The target was a DUF424 family protein from the TACK group.

Target sequence: MACDEASRKQGFYVKVHCANDQVLVAACDAELLGKAIRTKGGLDIYVSERFYGGSLMTPEDALEAMKSATSLNLMGNRIVNLALSSKIGHPDSVMVVGGVAHLILIHV

Starting minibinder sequence: MEEEEEESEDEEERRNRRKLRKAVEYILKQIMKNFRNAPKKRKRKIKKLFREAAEEVAKYFPKSESDEELQDILIYLQIRFARKIRRR

The predicted pose of the binder on its target:
């Protein structure tokens, strides 16, 4: 219980989706899992447990998973900043909705 | 008679199609950011491949109906599109 606080503040949920030659890594800031983010067009984007709800990882482990992916779907300001600071993706590829960064990378 | 029984199902299908279209447009907008510096000809090819993937996913979209299931469809769309673009 008490030892999870640091992990939640710095942690990310990471789920790996494999299909043939595609390795899609879906990751989100841990505090976002299960929440809905409203877009300007009225569409709710869910931070779905089915899509993002994998293993709780440290920044280092999450970064390693992202580097192993063929494509990425990253939800959250912290995970997107982690990716960008490690030269994964480009700031111009980020969409901010409801104050939350969302980054999809097809060829990583 | 069957048409009358499908009135609420017909409304649900229209709502789901609208949600799907909005979600597909959101994902396309995101994907095109990956290719913002690509030549116009390549951008057209990418949009074509994305529309093909979206049409394929739409065939599998169930009549049901929850926003969570819609998100699962978007996951499938990303994977199918990535396969199409990797082939070429």
């Amino acid at each position: 219980m008490a030892c999870d606080e640091a992990s939640r503040k710095q942690g990310f949920y990471v789920k790996v989706h494999c299909a043939n030659d595609q390795v899609l890594v879906a990751a989100c800031d841990a505090e976002l899992l299960g929440k809905a983010i409203r877009t300007k067009g009225g569409l709710d984007i869910y931070v779905s447990e089915r899509f993002y709800g994998g293993s709780l990882m440290t920044p280092e482990d999450a970064l390693e998973a992202m580097k192993s992916a063929t494509s990425l779907n990253l939800m959250g300001n912290r995970i997107v900043n982690l990716a960008l600071s490690s030269k994964i993706g480009h700031p111009d590829s980020v969409m901010v909705v409801g104050g939350v960064a969302h980054l999809i990378l097809i060829h990583v | 008679m069957e048409e009358e029984e499908e009135e609420s199902e017909d409304e649900e299908e229209r709502r789901n199609r609208r949600k799907l279209r909005k979600a597909v447009e959101y994902i396309l907008k995101q994907i095109m950011k990956n290719f913002r510096n690509a030549p116009k000809k390549r951008k057209r090819k990418i949009k074509k491949l994305f529309r093909e993937a979206a049409e394929e996913v739409a065939k599998y979209f169930p009549k049901s109906e929850s926003d969570e299931e819609l998100q699962d469809i978007l996951i499938y769309l990303q994977i199918r599109f990535a396969r199409k673009i990797r082939r070429r």

All structures and binding effects described here were computed, and however plausible, none was measured.

## Mutant 1

The binder edits A23→V, R36→Y and A82→S left predicted binding about the same, and the starting design remained the parent. In a binder loop, R36 had formed a salt bridge with target D92 and hydrogen bonds to H90 and S93, whereas tyrosine found no lasting partner. V23, in helix 1, packed more closely on target L43, which may have offset the loss. S82, in helix 3, stayed peripheral.

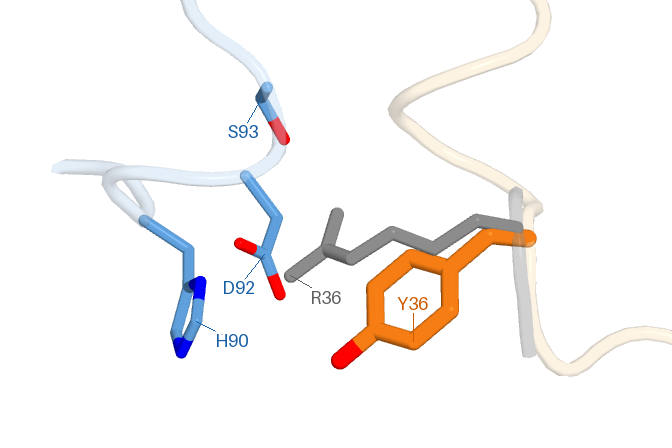
R36→Y beside target H90, D92 and S93, with the old side chain in gray, the new one in orange and target residues in blue. These views use one predicted model apiece and draw its polar contacts as dashes; some don't hold up in repeat predictions, and the text doesn't count them.

## Mutant 2

Q78→M and R83→E, both in helix 3, produced no clear change in predicted binding and were not kept. Methionine preserved packing against target L24 and I104 but gave up glutamine's hydrogen bonds to N73 and the L72 backbone. E83 hydrogen-bonded to target N20, while a salt bridge with D21 gave way to like charges close together. Neither set of original polar contacts appeared essential.

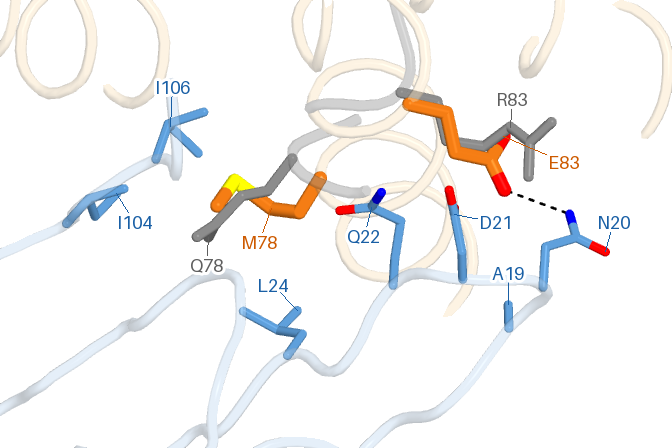
Q78→M and R83→E with target N20, D21, Q22, L24 and I104.

## Mutant 3

With E68→A, Q78→K and I85→T, predicted binding was much weaker, so the parent stood. K78 shifted from target L24 and I104 toward S71 and I106 and lost glutamine's hydrogen bonds. T85 no longer packed on target I106, and position 68 had no steady contact either way. A charge in largely hydrophobic surroundings and the loss of isoleucine's packing could both have contributed.

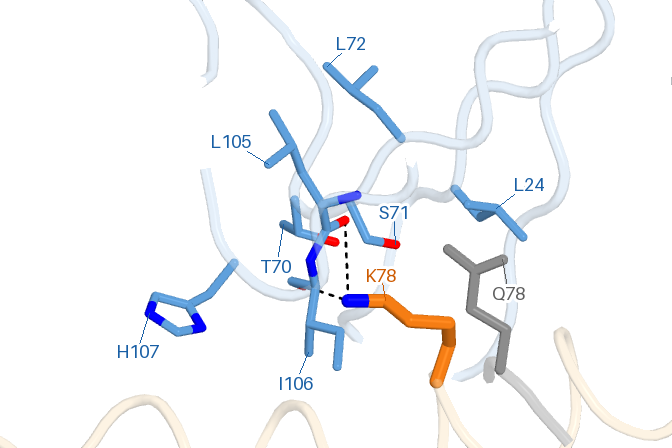
Q78→K with target L24, S71, L72 and I106.

## Mutant 4

Y26→M, I31→W and Q78→F were predicted to destabilize the complex severely and were discarded. The mutant could not be placed reliably on the target, so its contacts were unknown. In the parent, Y26 lay against target I45, M95 and V97 and hydrogen-bonded to H102, I31 touched I106, and Q78 sat by L24 and I104. The new aromatic rings may have been too bulky.

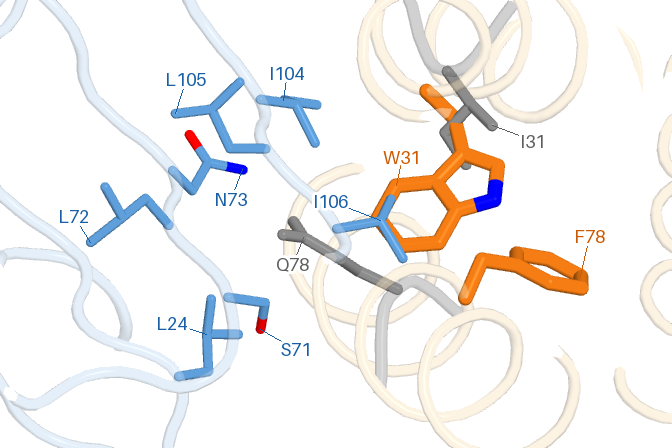
Q78→F and I31→W, laid onto the parent's pose, near target L24, N73, I104 and I106.

## Mutant 5

I75→L and R86→A, in helix 3, were predicted to strengthen binding, and this mutant became the parent. Leucine kept the contact with target F51 and also reached H17, while binder Q78 gained packing on I106. Alanine replaced a long, charged side chain that had only grazed target Q22, T70 and H107. These small changes did not reveal which edit mattered.

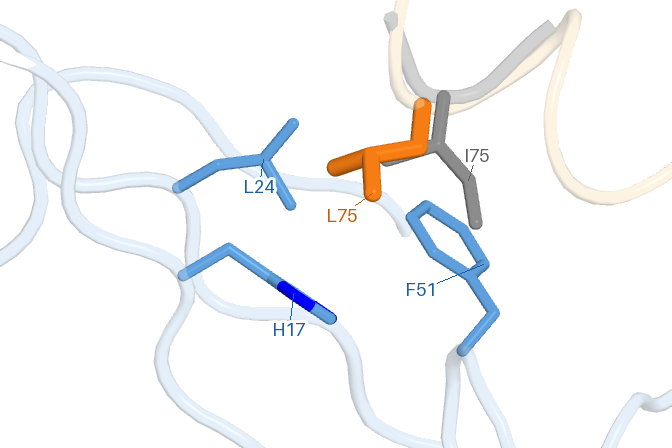
I75→L with target H17, L24 and F51.

## Mutant 6

The modelled interaction got stronger with A23→T, N34→Q and Q78→L, and all were carried forward. Q34, in helix 1, retained packing on target L105 and a hydrogen bond to the I106 backbone, but lost the bond to I104. L78 gave up glutamine's hydrogen bonds and only brushed target I104 and I106, while T23 remained marginal at L43. The contacts did not explain the gain, although leucine may have favored the helix and been cheaper to shield from water.

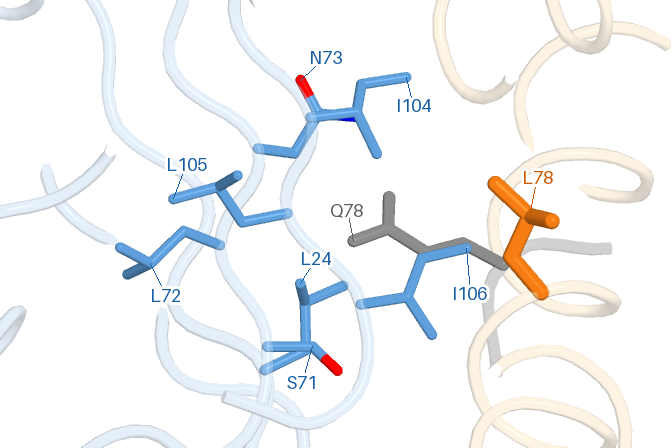
Q78→L with target L24, L72, N73, I104 and I106.

## Mutant 7

L75→I, Y76→Q and A82→G had little net effect on predicted binding, and the parent was retained. Y76 had packed on target H17 and F51 and hydrogen-bonded to H17, whereas glutamine made no steady contact. I75 touched both of those target rings, and binder L78 now reached F51, so neighbors may have compensated. G82, like alanine, made only glancing contacts.

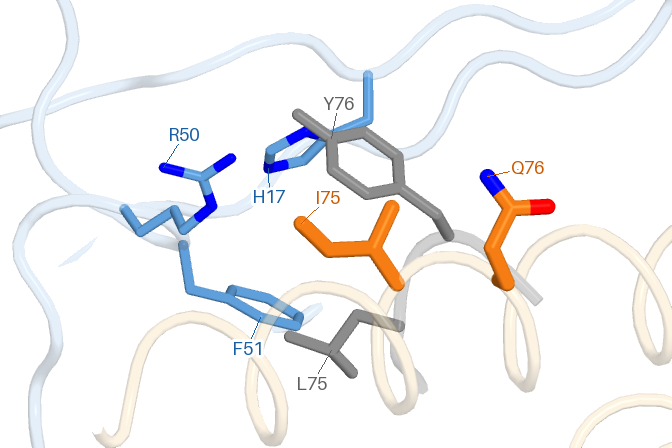
L75→I and Y76→Q near target H17, R50 and F51, with the old binder laid onto the new pose.

## Mutant 8

Q30→I, I79→L and R83→K gave stronger predicted binding and defined the next parent. In helix 1, I30 lost a hydrogen bond to the target H102 backbone but placed a nonpolar side chain against M95, H102 and I104. In helix 3, I79 had touched only target L24, while leucine, which branches farther from the backbone, also reached H17, C18, A19 and Q22. K83 kept the salt bridge with target D21 and added packing on H107. Better nonpolar coverage was a plausible cause, though no edit was tested alone.

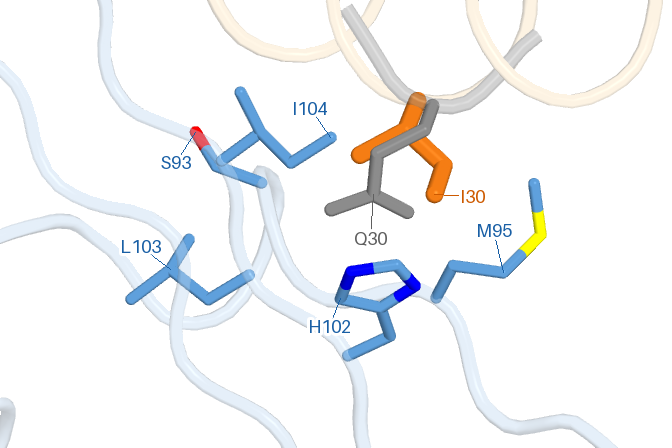
Q30→I with target M95, H102, L103 and I104.

## Mutant 9

Predicted binding was essentially unchanged by E65→I, D67→E and L75→I, which were not adopted. Loop position 65 stayed off the target, E67 packed on target Y46 as aspartate had, and I75 added H17 to its F51 contact. Binder E68 traded packing on target Y46 for a salt bridge with R50, while Y26 and K29 lost contact with M95. These gains and losses may have cancelled.

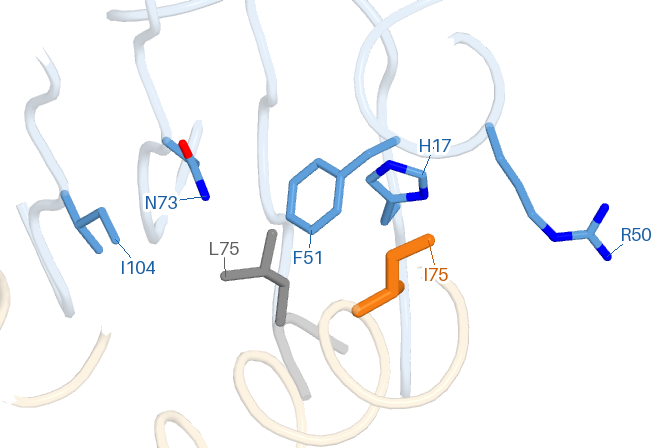
L75→I with target H17, R50 and F51.

## Mutant 10

I27→M and I85→V were expected to hurt binding and were dropped. Neither residue at position 27, in helix 1, held a steady target contact. Valine, a carbon shorter than isoleucine, barely reached target I106, and nearby binder K83 lost both its salt bridge with D21 and its packing on H107. The end of helix 3 may therefore have been less firmly seated.

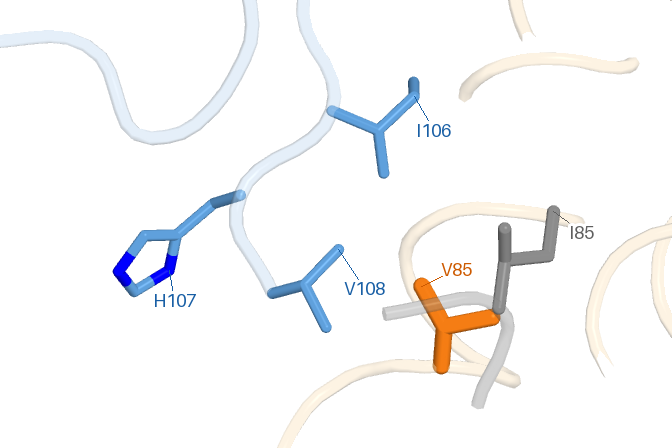
I85→V with target I106, H107 and V108.

## Mutant 11

The helix 1 edits K29→F, I30→Y and K33→N made the modelled interaction far weaker and were set aside. F29 still touched target M95, and Y30 kept isoleucine's contacts while adding L103 and a hydrogen bond to the H102 backbone. N33 bonded to the target D92 backbone but lost lysine's packing along S93, V94 and M95, and binder R36 lost its hydrogen bond to S93. Poorer coverage of this stretch, or crowding by the rings, may have outweighed the new bonds.

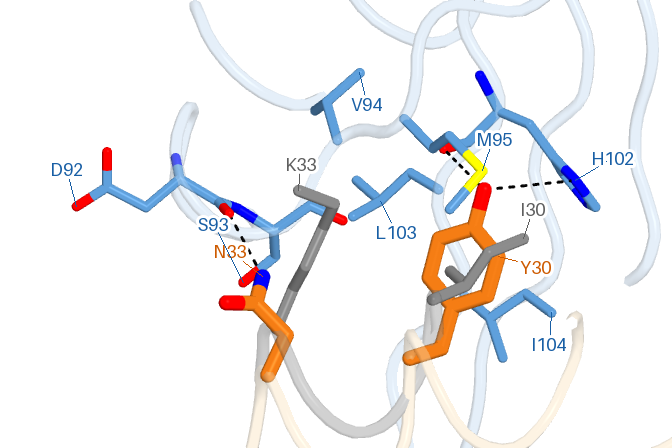
I30→Y and K33→N with target D92, S93, V94, M95 and H102.

## Mutant 12

Y26→H and L70→F were predicted to weaken binding, leaving the parent in place. Tyrosine had spanned target T39, I45, M95, V97 and H102 and hydrogen-bonded to H102, while the smaller histidine touched only I45. Position 70, in helix 3, had no steady target contact, but nearby binder E68 lost its hold on Y46 and S48. Either reduced packing or an indirect shift of helix 3 could have contributed.

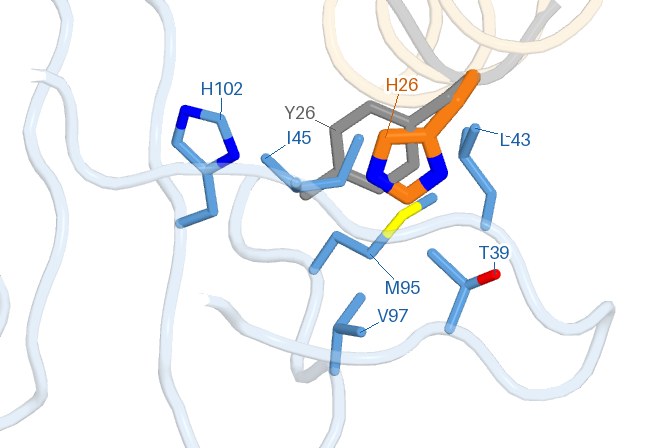
Y26→H with target T39, I45, M95, V97 and H102.

## Mutant 13

Combining E9→P, Y26→H and L75→I left the modelled interaction about as strong as the parent's, and the edits were not kept. H26 again touched only target I45, and position 9, early in helix 1, stayed off the target. I75 added target H17, and binder I27 gained packing on I104. Histidine was thus tolerated here, so either these contacts compensated or L70→F had contributed to the previous decline.

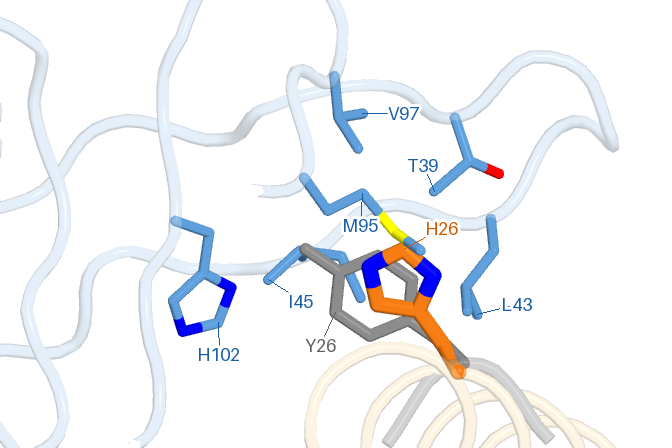
Y26→H with target L43, I45, M95, V97 and H102.

## Mutant 14

K33→M, R36→V and L79→N were predicted to weaken binding sharply and went no further. M33 touched target S93 but no longer V94 or M95, and V36 lost arginine's contacts with H90, D92 and S93. The polar N79 kept only target L24 from leucine's broad footprint. Because mutant 1 had tolerated losing R36, the reduced packing at positions 33 and 79 probably played a part.

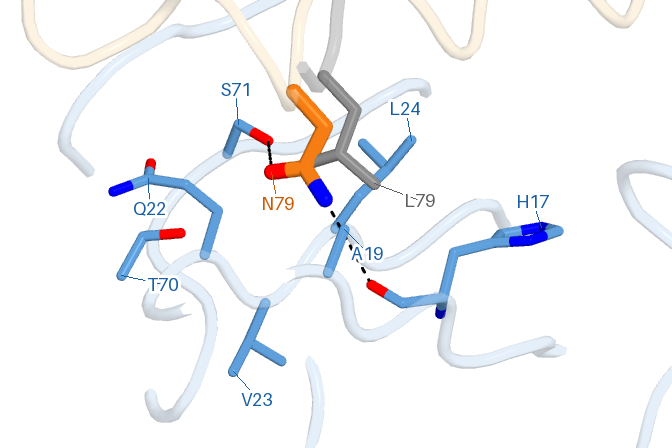
L79→N with target H17, A19, Q22 and L24.

## Mutant 15

Predicted binding fell steeply with K29→P, I31→M and L78→N, so the parent was unchanged. P29 nearly lost contact with target M95, M31 kept I106 but lost I104, and N78 brushed both isoleucines as leucine had. These modest differences hardly explained so large a decline. Proline may have distorted helix 1, and asparagine is also less favorable in a helix than leucine.

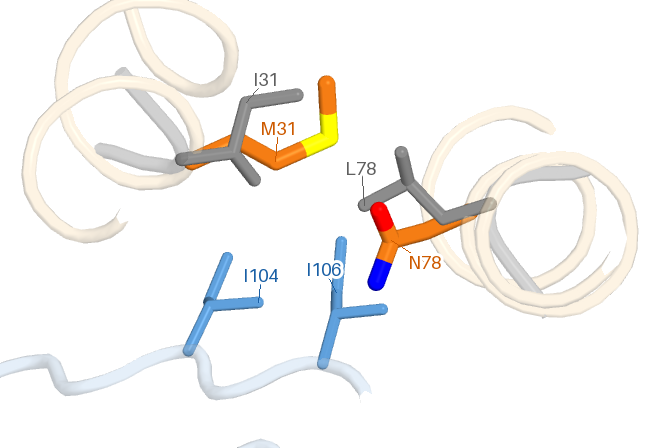
L78→N and I31→M with target I104 and I106.

## Mutant 16

E65→I and L75→I were expected neither to help nor to hurt, and were not retained. I65 stayed off the target, I75 packed on target H17 and F51, and binder E68 again exchanged Y46 for a salt bridge with R50. Comparison with mutant 9 suggested that D67→E had mattered little. The repeated tolerance of I75 also hinted that R86→A had contributed to the gain in mutant 5.

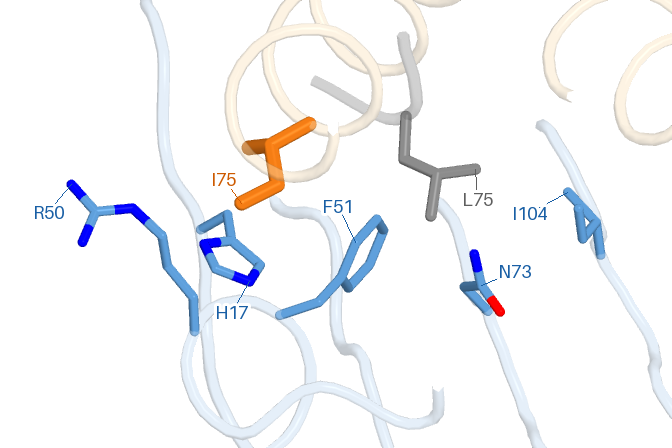
L75→I with target H17, F51 and N73.

## Mutant 17

Y76→F, L79→A and A82→L, all in helix 3, gave weaker predicted binding and were discarded. F76 preserved tyrosine's packing on target H17 and F51. A79 lost leucine's contacts with target H17, C18, A19 and L24 and only grazed Q22, while L82 reached I106 instead of Q22. The space left at position 79 seemed the likeliest cause, consistent with mutant 14.

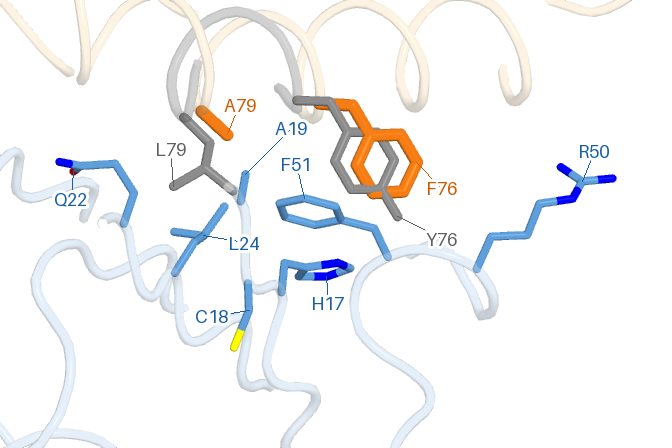
L79→A and Y76→F with target H17, A19, Q22, L24 and F51.

## Mutant 18

R36→A, E68→D and Y76→E were predicted to destabilize the complex and were not carried forward. A36 lost the contacts with target H90, D92 and S93, and E76 left H17 and F51. The shorter D68 lost packing on target Y46 and a hydrogen bond to S48, while binder Q71 and D72 lost their own bonds to these residues. The contacts at positions 36 and 76 had each been dispensable in earlier mutants, so the losses may have been cumulative.

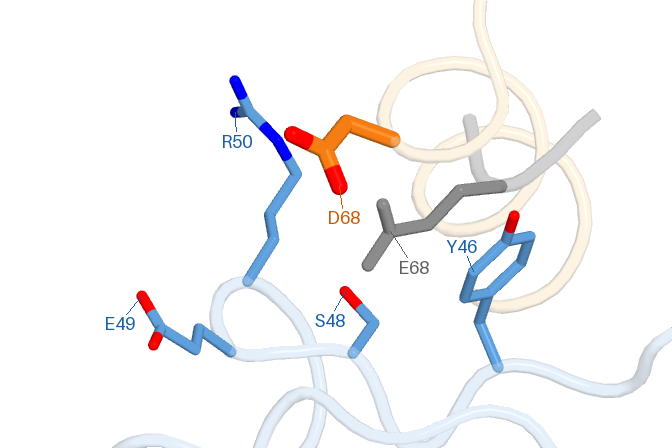
E68→D with target Y46, S48 and R50.

## Final design and target preferences

Mutant 8 was the best design overall, with a confidently modelled interface and much stronger predicted binding than the start. It carried A23→T, Q30→I, N34→Q, I75→L, Q78→L, I79→L, R83→K and R86→A.

Final sequence: MEEEEEESEDEEERRNRRKLRKTVEYILKIIMKQFRNAPKKRKRKIKKLFREAAEEVAKYFPKSESDEELQDILLYLLLRFAKKIARR

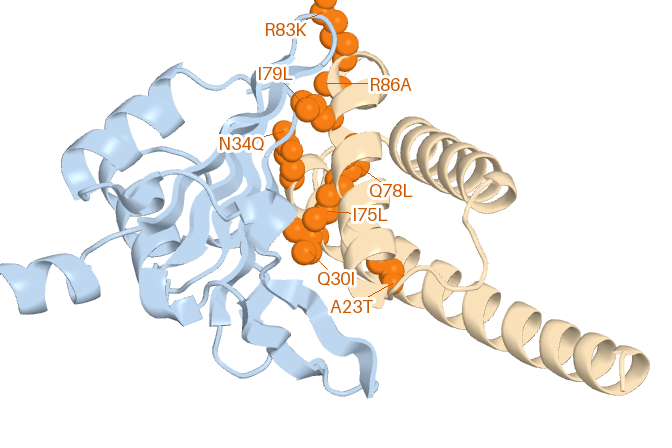
The final complex, with the target in pale blue, the binder in pale orange and side chains that differ from the start as orange spheres.

The predictions favored nonpolar coverage of the target's strands by helices 1 and 3, although grouped edits left individual contributions uncertain. In helix 1, the favored set was I30 and I31 against target M95, I104 and I106, K33 along S93 to M95, and Q34 bonded to the I106 backbone. Y26 covered the patch around target I45 and V97 more fully than histidine, which was tolerated in one setting.

In helix 3, the predictions favored leucine at 79 between target H17 and L24, leucine at 78, and isoleucine at 85 against I106. Position 75 accepted leucine or isoleucine against target F51, beside an aromatic residue at 76. Binder R36 and K83 complemented target D92 and D21, and E68 bonded to S48, but such polar contacts were sometimes replaceable.

The changes to avoid, judging from mutants with weaker predicted binding, were small or polar residues at 79, smaller ones at 85, lysine, asparagine or phenylalanine at 78, bulky rings at 29 to 31, proline in the middle of helix 1, and replacement of K33.